# Nanobody variants against a bacterial four-helix bundle protein

The target was a bacterial four-helix bundle protein with the sequence: MENDRKKFKAEFKNKIYRWVLNLLKFIDGLPKDSISRNLGNQLIRSGTSILANYVEAHFSNSRKDFAYYFRTALRSANESKVWLALLRDMGRSKKETINILLKELQEIAAILASSLITIKNRR

The starting nanobody (VHH), numbered sequentially along its chain, was: QLQLVESGGGLVQAGGSLRLSCTASGSAFAMGWFRQGPGKEREFVAVIMSDQGSTYYVDSVKGRFTISRDNAKNTLYLQMNSLKSEDTAVYYCAALSLGDRDWDLYWGKGTRVTVSS

Structure prediction before any mutation:
Amino acid sequence: MENDRKKFKAEFKNKIYRWVLNLLKFIDGLPKDSISRNLGNQLIRSGTSILANYVEAHFSNSRKDFAYYFRTALRSANESKVWLALLRDMGRSKKETINILLKELQEIAAILASSLITIKNRR
Amino acid sequence: QLQLVESGGGLVQAGGSLRLSCTASGSAFAMGWFRQGPGKEREFVAVIMSDQGSTYYVDSVKGRFTISRDNAKNTLYLQMNSLKSEDTAVYYCAALSLGDRDWDLYWGKGTRVTVSS
Repeated sequence: MENDRKKFKAEFKNKIYRWVLNLLKFIDGLPKDSISRNLGNQLIRSGTSILANYVEAHFSNSRKDFAYYFRTALRSANESKVWLALLRDMGRSKKETINILLKELQEIAAILASSLITIKNRR
Repeated sequence: QLQLVESGGGLVQAGGSLRLSCTASGSAFAMGWFRQGPGKEREFVAVIMSDQGSTYYVDSVKGRFTISRDNAKNTLYLQMNSLKSEDTAVYYCAALSLGDRDWDLYWGKGTRVTVSS
């Protein structure tokens, strides 16, 4: 039980980490126009925030702080979805590439949402 | 204030199927199903994201249960196939909504599912 929970936390952290690396590589390849630069910068901040807050949650001292970091990670995931969708709909990259990032992000968001619901239920 | 009303619970033999419904009074960022078996804590079953429909399931129900939504009716579904006695529980609908300062969590009253051998 304890060992299984540690394995899941490590595997999910690695899933987020790899997604962030793929996101940064995607942003590095964006066009250099004003819209792409601005949305790319927003996406760097929001996307890296997912990982940073997930990591902070597991070093927190209380259930309240733990929930706070998961909340923040989930809000950052939601924000990242908006920037990716705008880049896709404005034609700033291939839709296939963005849709892969969006699909993986939604899987991460679903896990974060389920975890946050569980944490808030326990009190 | 989001209100959630579950229905569709009942008694079913092992191997059978049930479809649970949850009608919401409004939209949510994510909706899901949790269950509480006899003498157990409430546990996660499945969640669906509202905007792109991504899902996540607890391992014990993967391949047997399907979560879905009808956005026009604000209704969440759980199709439960190949039911086992360990699926016996009160099933709760949950909704996660973005509030002013925090995520707001709403629960339904639950619907009872009993799976007989």

All structures and binding outcomes described here were predicted by a computational model, and none was measured.

## Q52→G and Y56→K

The first design combined Q52→G with Y56→K and ranked better than the starting nanobody. The model had found no reliable placement for the starting sequence, so there were no earlier contacts to compare. In the new complex, binder K56 lay against target A110 and I111, while G52 made no consistent contact. Neither mutation could be credited alone, and both entered the template, the best design so far, on which further mutations were made.

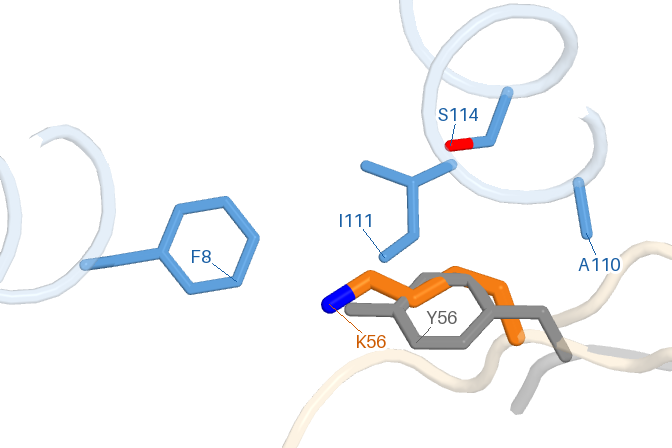
Y56→K, with the old side chain in gray, the new one in orange, and target F8, A110, I111 and S114 in blue. Each close-up shows one of several predicted models, with close polar atoms joined by dashes; the text follows the consensus of the predictions, so the two can differ.

## A94→V and D102→A

With A94→V and D102→A, the nanobody was far less likely to bind, by the model. In the template, A94 only grazed target I117, whereas D102 rested against target R71 and formed salt bridges with R71 and K120. The variant could not be placed with confidence. Losing a carboxylate paired with two basic side chains was the more plausible cause, although the valine may have contributed.

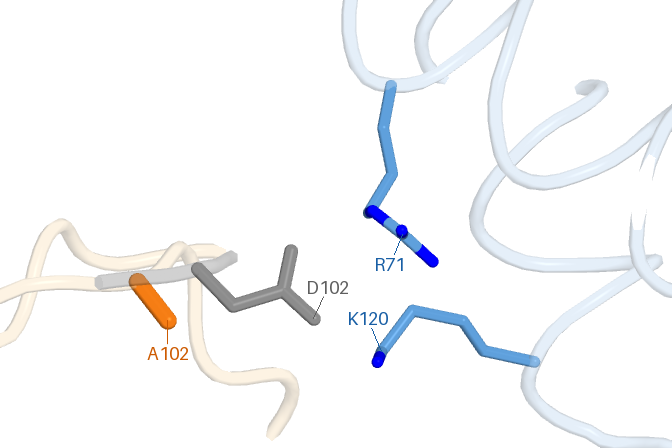
D102→A, superimposed on the template's pose, with target R71 and K120.

## S50→R

The single mutation S50→R was expected to reduce affinity. Binder S50 made only glancing contact with target K81, and the arginine variant had no dependable pose. A long, positively charged side chain beside a lysine may have caused repulsion, crowding or both.

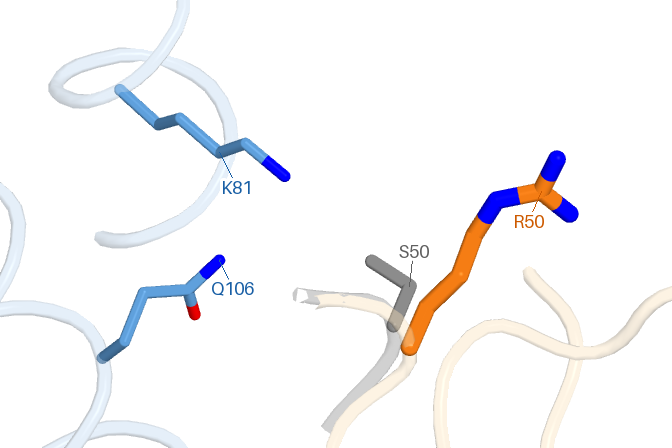
S50→R beside target K81 and Q106.

## F29→Y and D102→G

Pairing F29→Y with D102→G gave a design that ranked far worse. The template's F29 had packed against target L74 and N78, and its D102 had paired with target R71 and K120, but no convincing complex emerged for the variant. This was another large setback involving D102, which cast suspicion on the lost salt bridges without separating the two mutations.

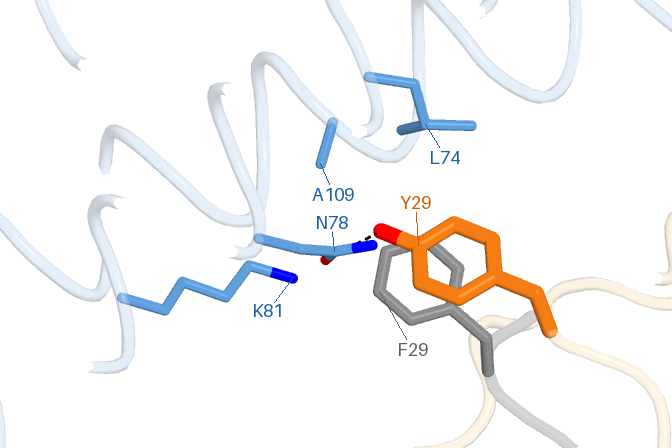
F29→Y with target L74, N78, K81 and A109.

## F29→Y

Made alone, F29→Y ranked better and was carried into the template. The tyrosine lay against target L74 and N78, just as the phenylalanine had, so the contacts did not explain the gain. Its hydroxyl may have suited the polar surroundings of N78 while the ring still covered the leucine. The result also pointed to D102→G as the damaging half of the preceding pair.

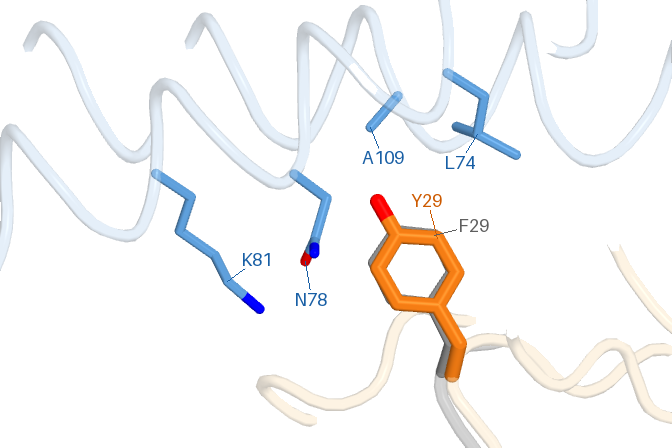
F29→Y near target L74, N78, K81 and A109.

## A30→W

A large reduction in affinity was expected from A30→W. Binder A30 had just brushed target A113, and with tryptophan in its place the model could not settle on a pose. The light contact evidently did not signal a roomy pocket, and the indole was probably too large to fit against the helix.

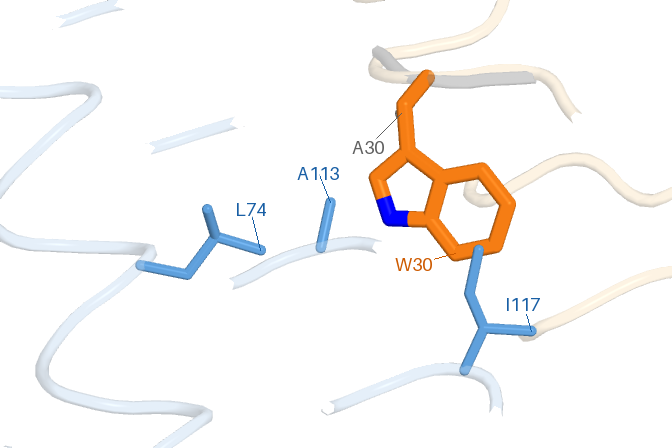
A30→W, overlaid on the template's pose, with target L74, A113 and I117.

## S54→L and T55→V

The design carrying S54→L and T55→V ranked far below the template. Binder S54 had sat against target Q106, and T55 had lightly touched target A110, whereas the variant lacked a reliable pose. Both mutations exchanged a hydroxyl-bearing side chain for a hydrophobic one, perhaps a poor match for the polar surface around Q106, but their effects were not separated.

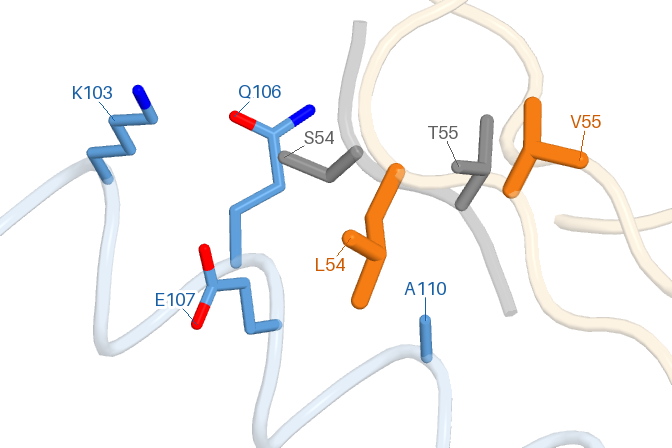
S54→L and T55→V with target K103, Q106, E107 and A110.

## S50→K and L105→S

By the model, S50→K together with L105→S made binding much less likely. In the template, S50 skimmed target K81 and L105 packed against target I117 and K120. The variant could not be positioned reliably, and either mutation might have been responsible. Lysine repeated the positive charge tried earlier near K81, while serine removed most of a hydrophobic side chain from the interface.

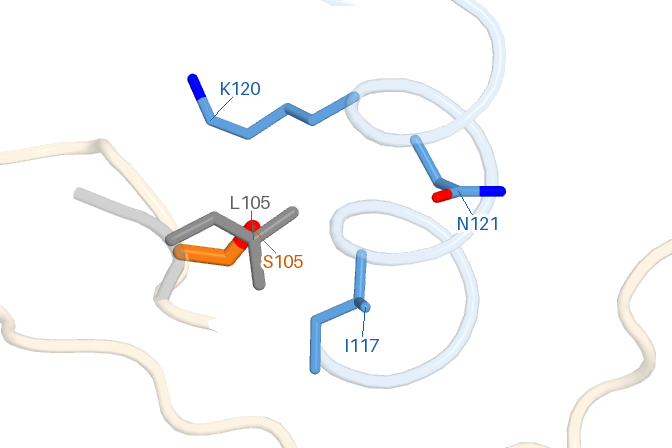
L105→S, superimposed on the template's pose, with target I117, K120 and N121.

## K56→Y and L98→P

The combination of K56→Y and L98→P was expected to enhance affinity, and it became the template. Where K56 had by this stage contacted only target I111, the restored tyrosine spread across F8, A110 and I111, a hydrophobic patch suited to an aromatic ring. Binder L98 had leaned on target R75, whereas P98 kept no regular contact, though it may have stiffened its loop. Elsewhere, binder E41 gained a salt bridge to target R122, and binder V47 lost its contact with target S114. The improvement could not be assigned to either mutation alone.

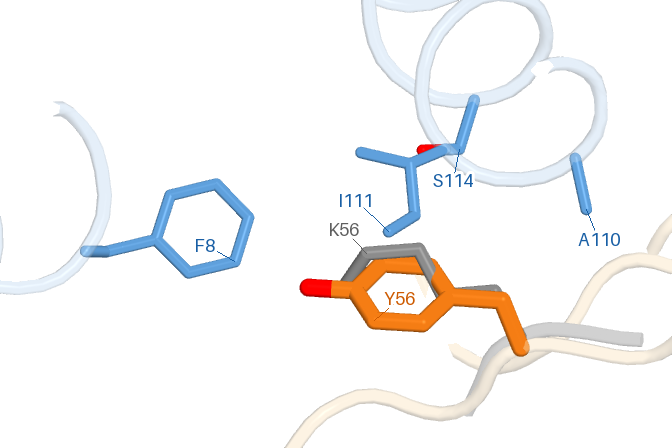
K56→Y with target F8, A110, I111 and S114.

## Y29→D

Y29→D ranked far worse than the new template. The tyrosine's packing against target L74 and N78 disappeared, and the aspartate found no lasting partner. The binder also lost the salt bridge from E41 to target R122 and the hydrogen bond from W103 to the backbone of target R71, although its V47 regained target S114. A short, charged side chain was probably a poor substitute for a ring beside a leucine.

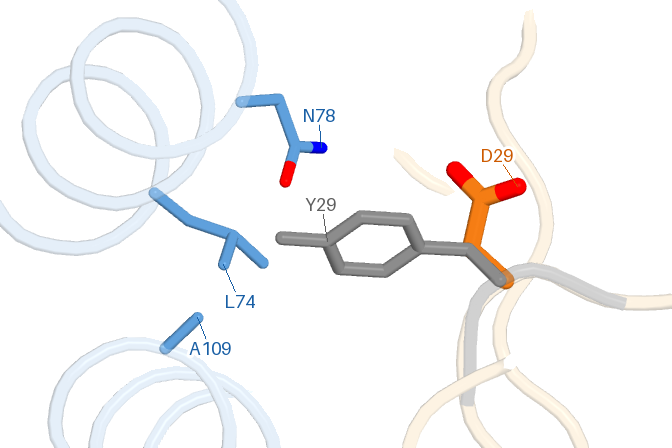
Y29→D beside target L74, N78 and A109.

## Y56→L

The model judged the Y56→L design much less likely to bind. Leucine retained the contact with target I111 but reached neither F8 nor A110, and the salt bridge between binder E41 and target R122 was lost. Hydrophobicity alone thus seemed insufficient here. The length and flat face of tyrosine were probably what allowed it to span the patch.

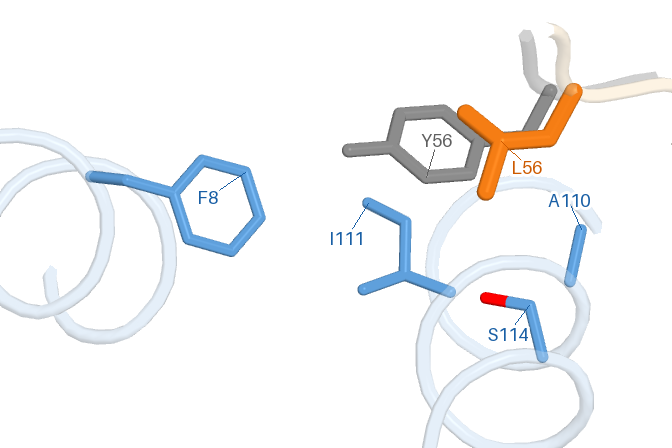
Y56→L with target F8, A110, I111 and S114.

## Y29→P

Lower affinity was predicted for Y29→P. Proline did not maintain the tyrosine's contacts with target L74 and N78. Binder L96 picked up a contact with target L116, while binder E41 lost its pairing with target R122. The penalty was milder than for aspartate, possibly because proline removed the aromatic ring without also introducing a charge.

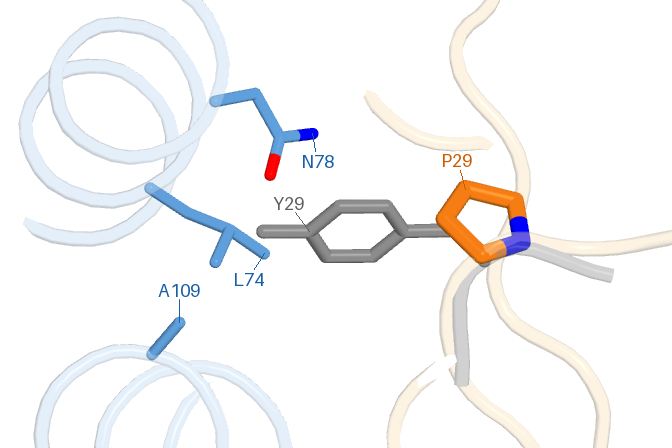
Y29→P near target L74, N78 and A109.

## S54→T and G99→S

Introducing S54→T and G99→S left the ranking essentially unchanged, and the template was retained. Threonine preserved the serine's contact with target Q106 and extended it to E107. Binder G99 had only grazed target R75, and S99 had no persistent contact. Small polar residues appeared to be tolerated at these positions, at least together, but the added contact brought no evident benefit.

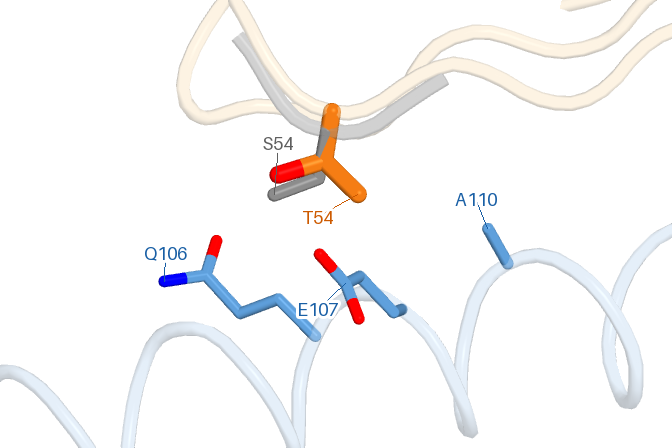
S54→T with target Q106, E107 and A110.

## W103→Y

The W103→Y design ranked worse. Tryptophan had packed against target R71, L74, R75 and L116 and donated a hydrogen bond to the backbone of R71. Tyrosine lost that bond and the R75 contact, while keeping the remaining packing and the backbone hydrogen bond to target K120.

Elsewhere, binder Y29 gained a hydrogen bond to target N78, binder V47 and M49 met target S114 and A113, respectively, and binder E41 lost its salt bridge. The new contacts did not compensate, which suggested that the larger indole and the position of its NH group suited this site better than a phenol.

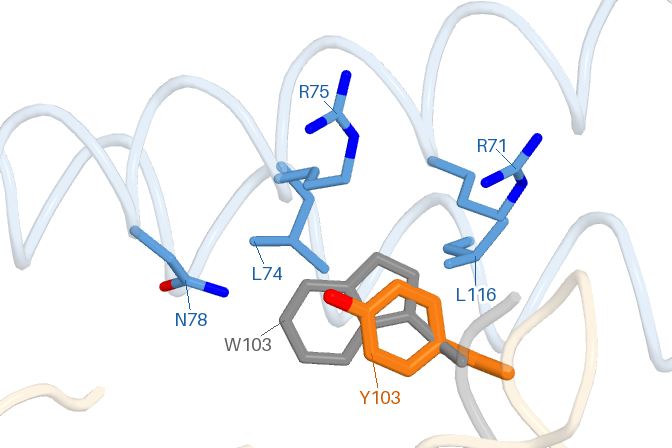
W103→Y among target R71, L74, R75, N78 and L116.

## R101→P and W103→Y

Together, R101→P and W103→Y were expected to reduce affinity sharply. Binder R101 had scarcely touched target R71, whereas P101 made a backbone hydrogen bond to it. Y103 again lacked the tryptophan's hydrogen bond to R71 and its contact with R75, and the same gains appeared at binder Y29, V47 and M49.

Because the penalty exceeded that of W103→Y alone, the proline seemed to add a cost, which the contacts did not explain. It may have constrained the loop carrying binder residues 102 and 103.

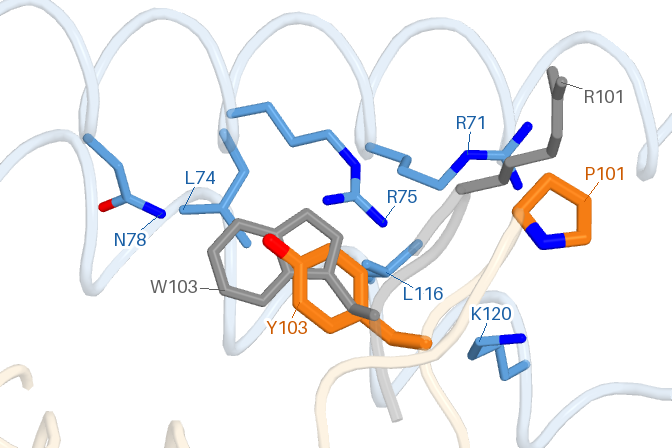
R101→P and W103→Y with target R71, L74, R75, N78, L116 and K120.

## Y29→H

With Y29→H, binding became less likely, by the model. Histidine formed a hydrogen bond to target N78 but gave up the tyrosine's packing against L74 and N78. Taken with the phenylalanine, aspartate and proline variants, this suggested that a six-membered aromatic ring covering the leucine mattered more than a polar link to the asparagine.

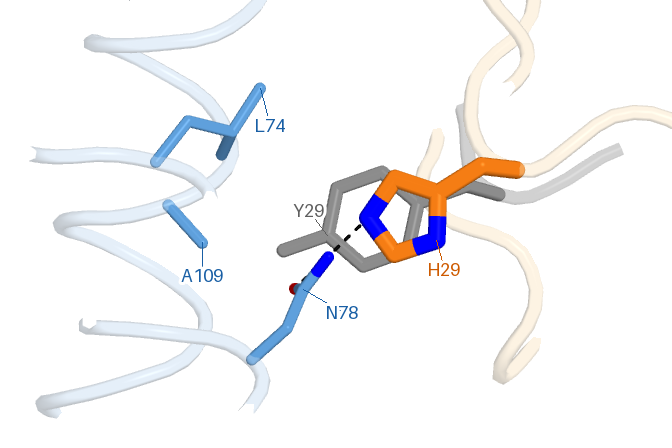
Y29→H beside target L74, N78 and A109.

## L105→Y

L105→Y produced a design that ranked far worse. Tyrosine kept the leucine's contacts with target I117 and K120 and added L116, and binder R42 gained a hydrogen bond to target N121. However, the backbone hydrogen bond between binder W103 and target K120 disappeared. The bulkier ring may have disturbed the fit of the neighboring loop, at a cost greater than the value of its extra contacts.

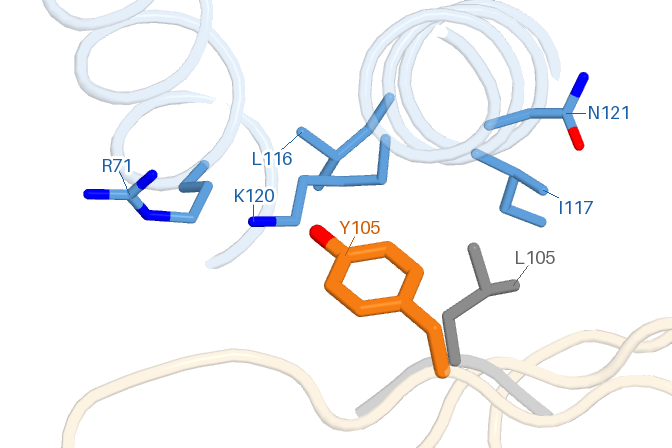
L105→Y with target R71, L116, I117, K120 and N121.

## M49→F

Affinity was expected to fall substantially with M49→F. Methionine had lain across target A109 and A110, while the phenylalanine variant yielded no trustworthy complex. These small alanines probably allowed a close approach to the helix, to which a flexible side chain could adapt more readily than a rigid ring.

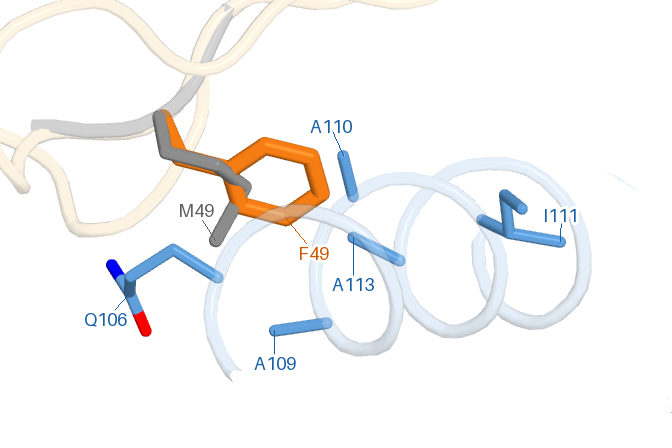
M49→F, overlaid on the template's pose, with target Q106, A109, A110, I111 and A113.

## T55→V and Y56→Q

The design with T55→V and Y56→Q was far less likely to bind, according to the model. Valine, like threonine, only brushed target A110. Glutamine kept target I111 but lost the tyrosine's contacts with F8 and A110. The resemblance to Y56→L implicated the missing ring, although T55→V had also appeared in an earlier poorly ranked pair and could not be excluded.

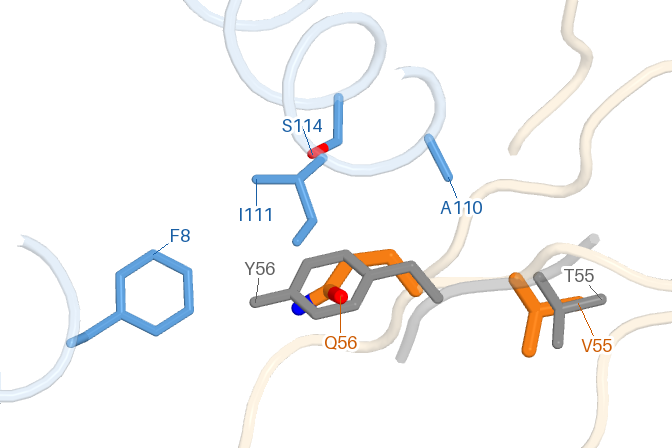
T55→V and Y56→Q with target F8, A110, I111 and S114.

## The final design and what the predictions favored

The best design overall was the template established by K56→Y and L98→P. It ranked far better than the starting nanobody and had a confidently predicted interface. Because position 56 had returned to tyrosine, its net mutations were F29→Y, Q52→G and L98→P.

Its sequence was: QLQLVESGGGLVQAGGSLRLSCTASGSAYAMGWFRQGPGKEREFVAVIMSDGGSTYYVDSVKGRFTISRDNAKNTLYLQMNSLKSEDTAVYYCAALSPGDRDWDLYWGKGTRVTVSS

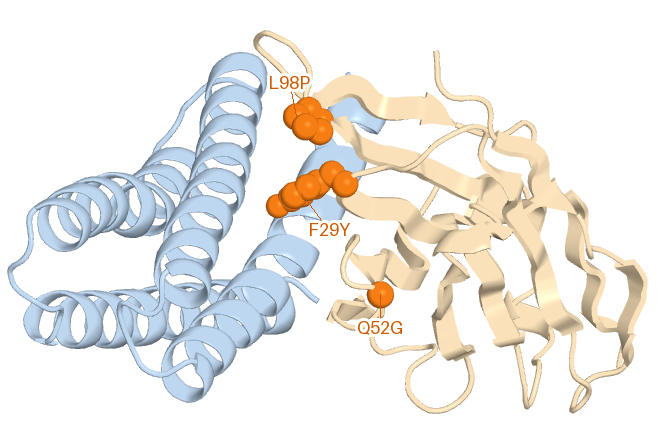
The final complex, with the target in pale blue, the binder in pale orange and the side chains that differ from the start as orange spheres.

On this helical surface, the predictions favored closely fitted hydrophobic packing supported by complementary charge. They preferred aspartate at binder position 102, paired with target R71 and K120, and tryptophan at 103, combining hydrogen bonds with packing against target R71, L74, R75 and L116. Tyrosine was favored at 29, over target L74 and N78, and at 56, across target F8, A110 and I111. Aromatic rings did not suit every site, since methionine was preferred at 49 and leucine at 105. Binder F34, L96 and W107 joined L105 around target I117, and binder E41, F44 and V47 made further contacts, but these supporting positions were not varied.

The predictions also favored keeping small residues at binder positions 30 and 50 and, less certainly, a small polar one at 54. They argued against positive charge near target K81, proline at binder position 101, added bulk at 30, 49 or 105, and any loss of the acid at 102 or of ring coverage at 29, 56 and 103.